# Editing a nanobody against a plant P-type ATPase A domain

Target, from the A domain superfamily of land-plant P-type ATPases: MARLAPKAKILRDGKWNEKDASMLVPGDMISIKLGDIIPADARLLDGDPLKIDQSALTGESLPVTKGPGDGVYSGSTCKQGEMEAVVLATGVHTFFGKAAHLVDSINQVGHFQKVSTKR

Starting binder, a 118-residue nanobody: QVQLVESGGGLVQAGGSLRLSCVVSGSVDNIIIQGWYRQAPGKQRELVAAITRNGRIYYVDSVKGRFTISKDNAKKTVYLQMNSLKPEDTADYFCNLLFLGDEPEDVWGQGTQVTVSS

Folding the sequences together gives this model.
Amino acid sequence: MARLAPKAKILRDGKWNEKDASMLVPGDMISIKLGDIIPADARLLDGDPLKIDQSALTGESLPVTKGPGDGVYSGSTCKQGEMEAVVLATGVHTFFGKAAHLVDSINQVGHFQKVSTKR
Amino acid sequence: QVQLVESGGGLVQAGGSLRLSCVVSGSVDNIIIQGWYRQAPGKQRELVAAITRNGRIYYVDSVKGRFTISKDNAKKTVYLQMNSLKPEDTADYFCNLLFLGDEPEDVWGQGTQVTVSS
């Protein structure tokens, strides 16, 4: 049996509901928890820090800890934690759909070390 | 050419209050999120407070009950009211605006220093 459409836990009309990830738009609030495949590029806001497996997307061998203010990529897998996030980009506008480094720029070292890696 | 200009930082004794302001200059549409981040020396920048375009407000746990984020759309200004300040709140505070152009775009201010003395 093939998985046809991933689901996302979305806050709409004051209620959390599970819906097809294809319905996400930038600005939506989502909840990410253990076992989820991240449905969109998102910025983390509130919850327990996540451990994110990005190996299939970035080649990193170990899960990366992500907390409030960090970015996560569509297609990554959550291995630990539970956190609310706001959707930044979906579909062809995601990091892997475009050569943009927006998500990585949120995670960069401080402003004193603003290097060309993001721009 | 969207720019963010912070103001309101300074030196304050523990227990005191400050109000930071962030004025948005230039035209911007499709704002996804606006917020405040802070960075202490030797540490990574962390999110302090945010307002999403749907109006939901978020605070990091360490400031809940003490800080209040708000915005005045007519003045194109985002505020951070900081009460009951602690030495641990000492940091450079940055305003952030994320909007959707052809791609999501982050805009950052220059920062305003907040120093809380014991």

The site was a largely hydrophobic patch of target strands, including M29, L45, V86 and L88. It also held the charged R43, D46 and E84 and the loop residues P26, P68 and H93.

All structures and outcomes here were computed, not measured. Each mutant was compared with the parent, the best design up to that point. Numbering is sequential along each chain and follows no antibody scheme. Edits always refer to the binder.

## 1. Y58V and D106E

In CDR2, Y58 lay against target L45, D46 and P68, while D106 in CDR3 formed a salt bridge with target R43. The mutant ranked far lower and yielded no reliable binding model. Valine may have been too small to replace the ring, though either edit could have been responsible.

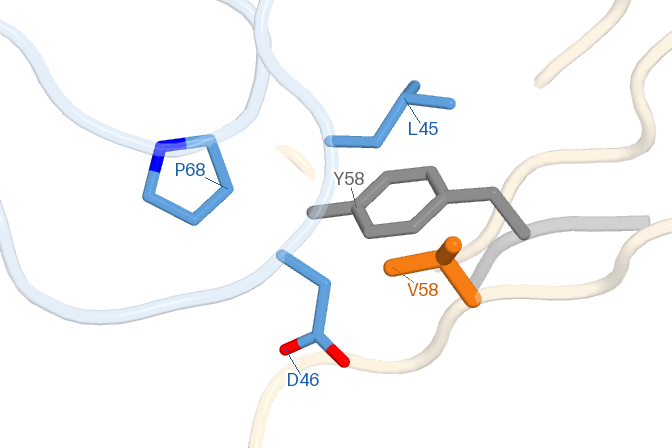
Y58V beside target L45, D46 and P68, with the old side chain gray, the new one orange and the target's residues blue. In every panel, a dashed line is a polar contact in that particular model; the text follows the consensus of the predictions, so the two can differ.

## 2. R56K and Y58I

R56 in CDR2 rested on target L11 and M29 and paired with E84; Y58 covered target L45, D46 and P68. The predicted effect was negative. Lysine kept only the salt bridge, isoleucine missed target P68, and the binder shifted. Preserving charge and hydrophobicity apparently did not make up for the lost packing.

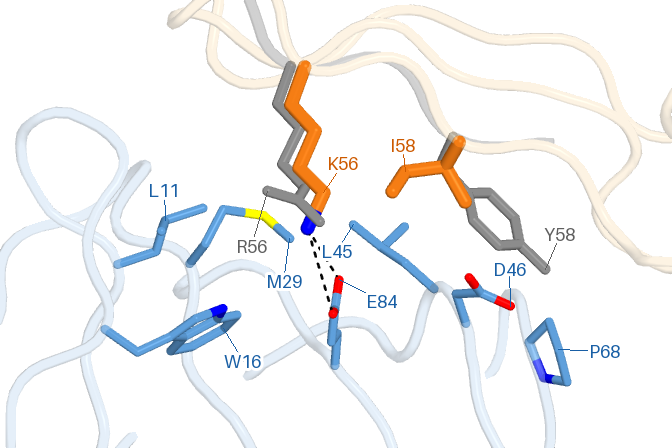
Y58I and R56K with target L11, M29, L45, D46, P68 and E84.

## 3. Y58F and E103G

Y58 sat on target L45, D46 and P68, whereas E103 in CDR3 only grazed target K98. This mutant scored above the parent and replaced it. F58 kept the same partners, suggesting that the hydroxyl was dispensable, and G103 remained peripheral. Binder R53 and N54 lost their contacts with target G27, so the contacts did not explain the gain.

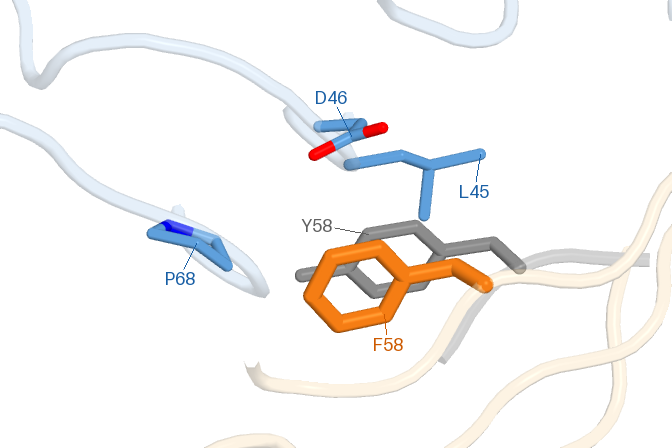
Y58F against target L45, D46 and P68.

## 4. I33Y and F58T

I33 in CDR1 touched target L45, which F58 also covered along with D46 and P68. The pair was predicted to be deleterious. Y33 additionally reached target R43, but T58 retained only L45. A small polar side chain probably covered this surface poorly.

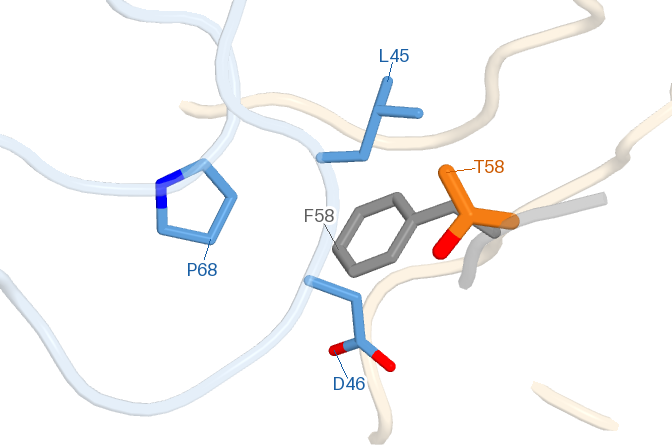
F58T near target L45, D46 and P68.

## 5. F58A and D106E

These edits removed the ring lying over target L45, D46 and P68 and lengthened the acid paired with target R43. The result scored far below the parent, with no dependable placement on the target. Losing the ring was a plausible cause, but D106E again accompanied it.

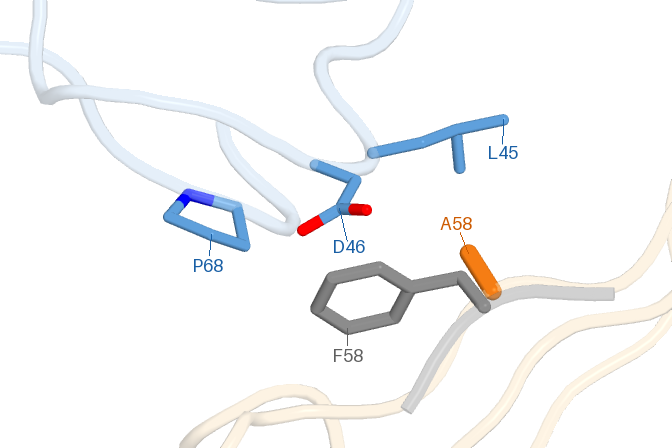
F58A with target L45, D46 and P68.

## 6. I33E, R53S, F58L and D106E

I33 and F58 shared target L45, R53 in CDR2 hydrogen-bonded to the backbone of target P26, and D106 paired with target R43. The predicted effect was strongly negative, and the complex could not be modelled confidently. A charge beside target L45 and the missing ring were both suspects.

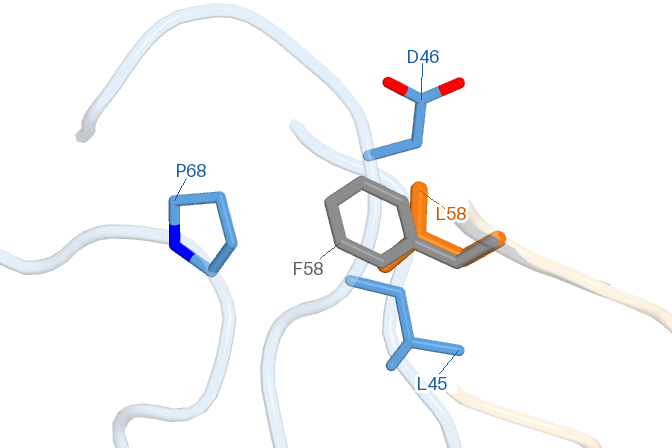
F58L, laid onto the parent's pose, with target L45, D46 and P68.

## 7. I33V and R53L

I33 contacted target L45, and R53 bonded to the target backbone at P26. The mutant ranked lower. V33 met target V86 instead of L45, while L53 merely brushed target P26 and G27. The shorter reach at 33, the lost hydrogen bond, or both may have contributed.

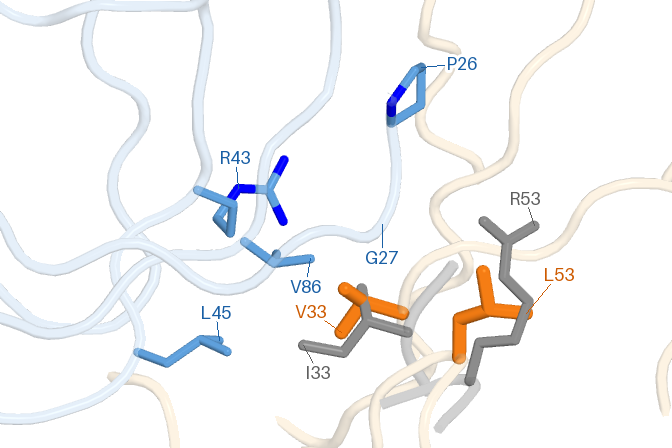
I33V and R53L among target P26, G27, R43, L45 and V86.

## 8. I32S and T52D

I32 in CDR1 leaned on target P26 and G27; T52 in CDR2 only skimmed target M29 and L45. Together the edits were predicted to be neutral, and the parent stayed. Both new residues made only marginal contact. New packing by binder V60 on target P68 and binder L100 on target L88 may have offset losses elsewhere.

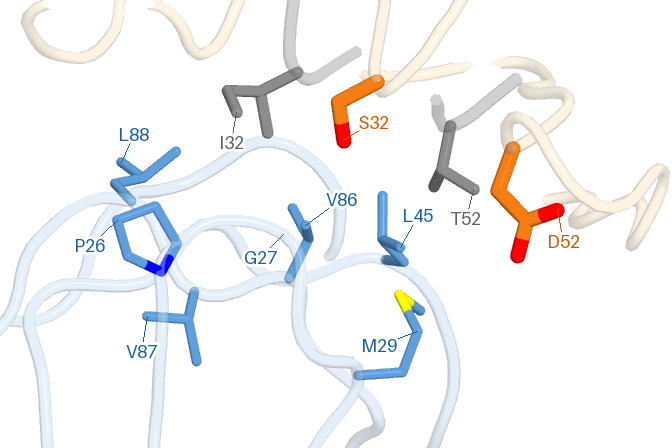
I32S and T52D near target P26, G27, M29, L45 and V86.

## 9. I33L, L100G, D102G and D106E

I33 touched target L45. In CDR3, L100 rested on target P26, D102 grazed target K98, and D106 paired with target R43. The combination was predicted to be beneficial and became the new parent.

L33 spanned target L45 and V86, and binder I32 moved onto V86 and L88. G100 largely let go of target P26, while the backbone of G102 hydrogen-bonded to target H93. E106 kept the salt bridge, now joined at target R43 by a hydrogen bond from binder Y37. Better hydrophobic coverage and a more pliable loop may have helped, though no edit was isolated. D106E was evidently tolerable here, pointing toward its companions in the earlier losses.

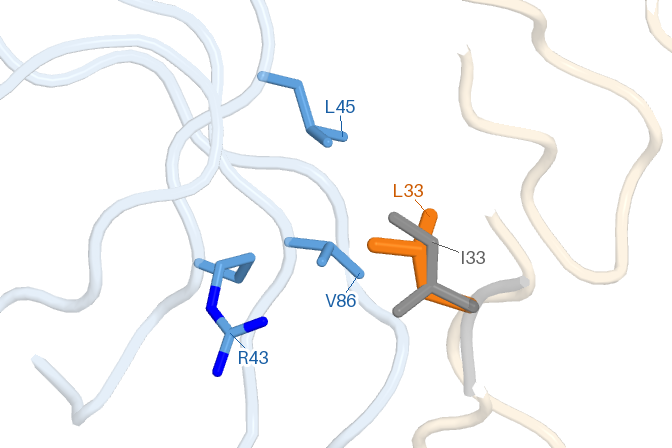
I33L beside target R43, L45 and V86.

## 10. I32R, G101R, G102T and P104V

I32 lay on target V86 and L88. In CDR3, G101 brushed target P26, G102 bonded to target H93, and P104 covered target L88 and A89. The mutant ranked much lower. R32 traded its packing for a hydrogen bond to the backbone of target P26, and R101 found no stable partner. T102 lost the bond to target H93, and V104 kept only target L88. Both packing and loop shape probably suffered.

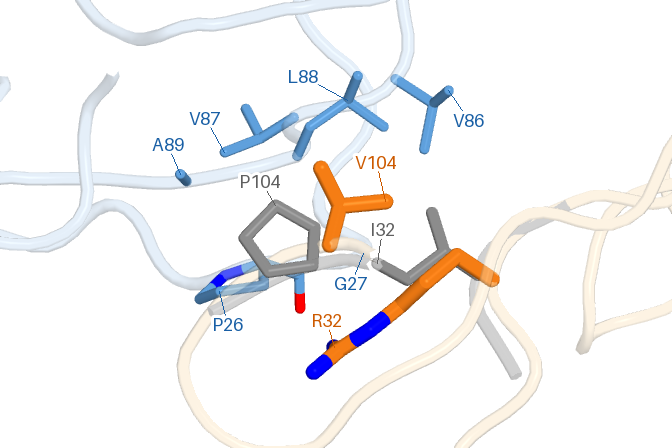
I32R and P104V with target P26, G27, V86, L88 and A89.

## 11. T52V and R53S

T52 scarcely met target M29, and R53 bonded to the backbone of target P26. The mutant scored level with the parent, which was retained. V52 settled onto target M29 and V86, but S53 lost the hydrogen bond and binder R56 left M29. Gains and losses may have cancelled.

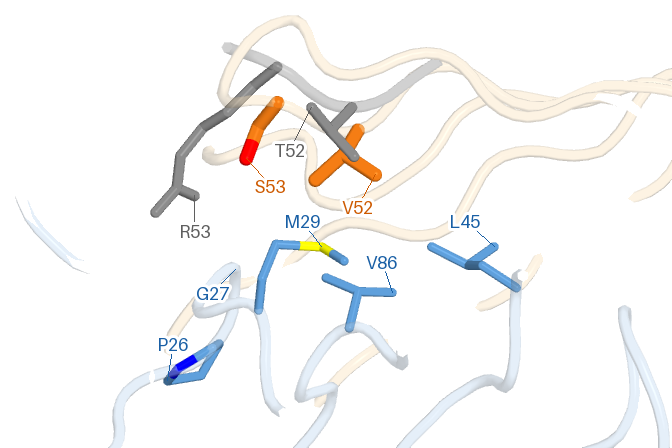
T52V and R53S near target P26, G27, M29 and V86.

## 12. T52I and G100R

Both old residues made only glancing contact, T52 with target M29 and G100 with target P26. The predicted effect was negative. I52 reached target M29, L45 and V86, and R100 reached target P26. However, binder L33 left target L45, binder R56 left target M29, and the bond to target H93 disappeared. Binder D61 also approached the like-charged target D46. The added bulk seemed to displace useful contacts.

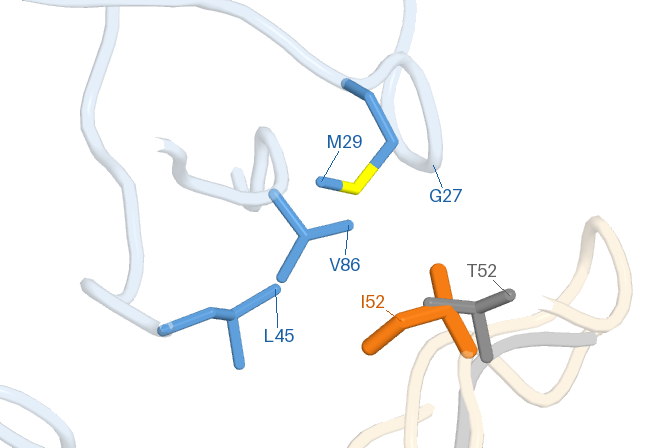
T52I with target M29, L45 and V86.

## 13. R53L, F58M, L98R and G101D

R53 bonded to target P26, which G101 grazed. F58 now covered target M29, L45 and D46, and L98 in CDR3 lay against target R43 and L88. The set was predicted to be strongly deleterious. L53 touched target G27, M58 lost target M29, and D101 met target H93 while the bond from binder G102 vanished. R98 brought a positive charge close to target R43, making repulsion one likely contributor.

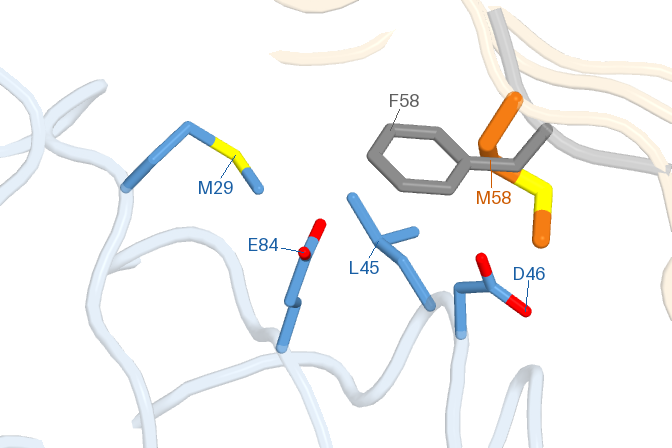
F58M beside target M29, L45, D46 and E84.

## 14. I31V and L33E

I31 in CDR1 had no lasting target contact, while L33 spanned target L45 and V86. This mutant scored well below the parent. V31 stayed clear of the target, and E33 exchanged the hydrophobic contacts for a salt bridge with target R43. That exchange was the likelier cause: a carboxylate suits a nonpolar patch poorly, and binder E106 already supplied a counter-charge.

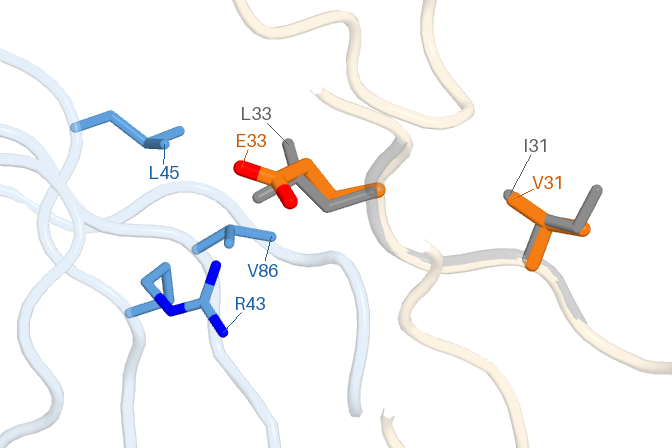
L33E and I31V with target R43, L45 and V86.

## 15. L33I, F58L, G100I and E106D

L33 covered target L45 and V86, and F58 covered target M29, L45 and D46. G100 skimmed target P26, and E106 paired with target R43. The mutant ranked far lower, and no trustworthy complex emerged. I33 and D106 had worked in earlier parents, so suspicion fell mainly on the lost ring and the branched residue at 100.

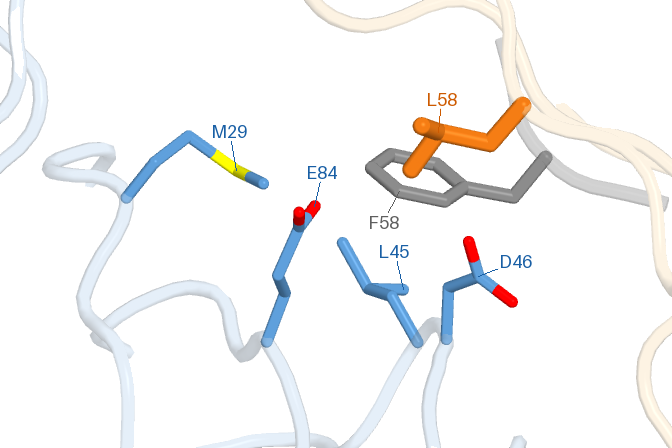
F58L near target M29, L45, D46 and E84.

## 16. I32N and P104L

I32 rested on target V86 and L88, and P104 on target L88 and A89. The predicted effect was strongly negative. N32 touched only target G27. L104 left target A89 but contacted P26 and L88, adding a main-chain hydrogen bond with L88. These gains perhaps could not repay the loss of isoleucine's packing and proline's rigidity.

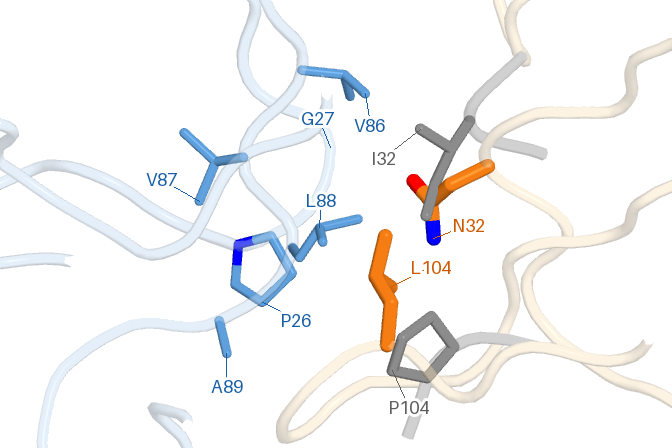
P104L and I32N with target P26, G27, V86, L88 and A89.

## What the target wants

Mutant 9 was the best design and ranked far higher than the start. It carried I33L, Y58F, L100G, D102G, E103G and D106E.

Final sequence: QVQLVESGGGLVQAGGSLRLSCVVSGSVDNIILQGWYRQAPGKQRELVAAITRNGRIFYVDSVKGRFTISKDNAKKTVYLQMNSLKPEDTADYFCNLLFGGGGPEEVWGQGTQVTVSS

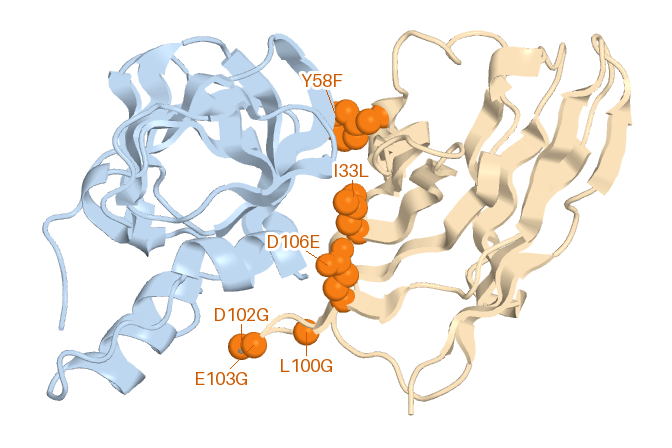
The final complex, with the target pale blue, the binder pale orange and the changed side chains as orange spheres.

The predictions favor hydrophobic cover for target M29, L45, V86 and L88, supplied by binder I32, L33, F58, L98 and P104, with framework L47 on target P68 and G69. The most consistent preference was an aromatic ring at binder position 58: every mutant without one ranked lower, although each carried other edits.

Around this core, they favor an acid at binder 106 and the hydroxyl of binder Y37 facing target R43, and arginine at binder 56 reaching target L11, M29 and E84. Glycines at binder 100, 102 and 103 went with the gains, and G102 bonded to target H93. Binder positions 52 and 53 tolerated some substitutions.

The predictions argue against an acid at binder 33, a positive charge near target R43, extra bulk at binder 100 to 102, and replacing binder P104, though each was tried only alongside other edits. New contacts tended not to help when they cost the packing already in place.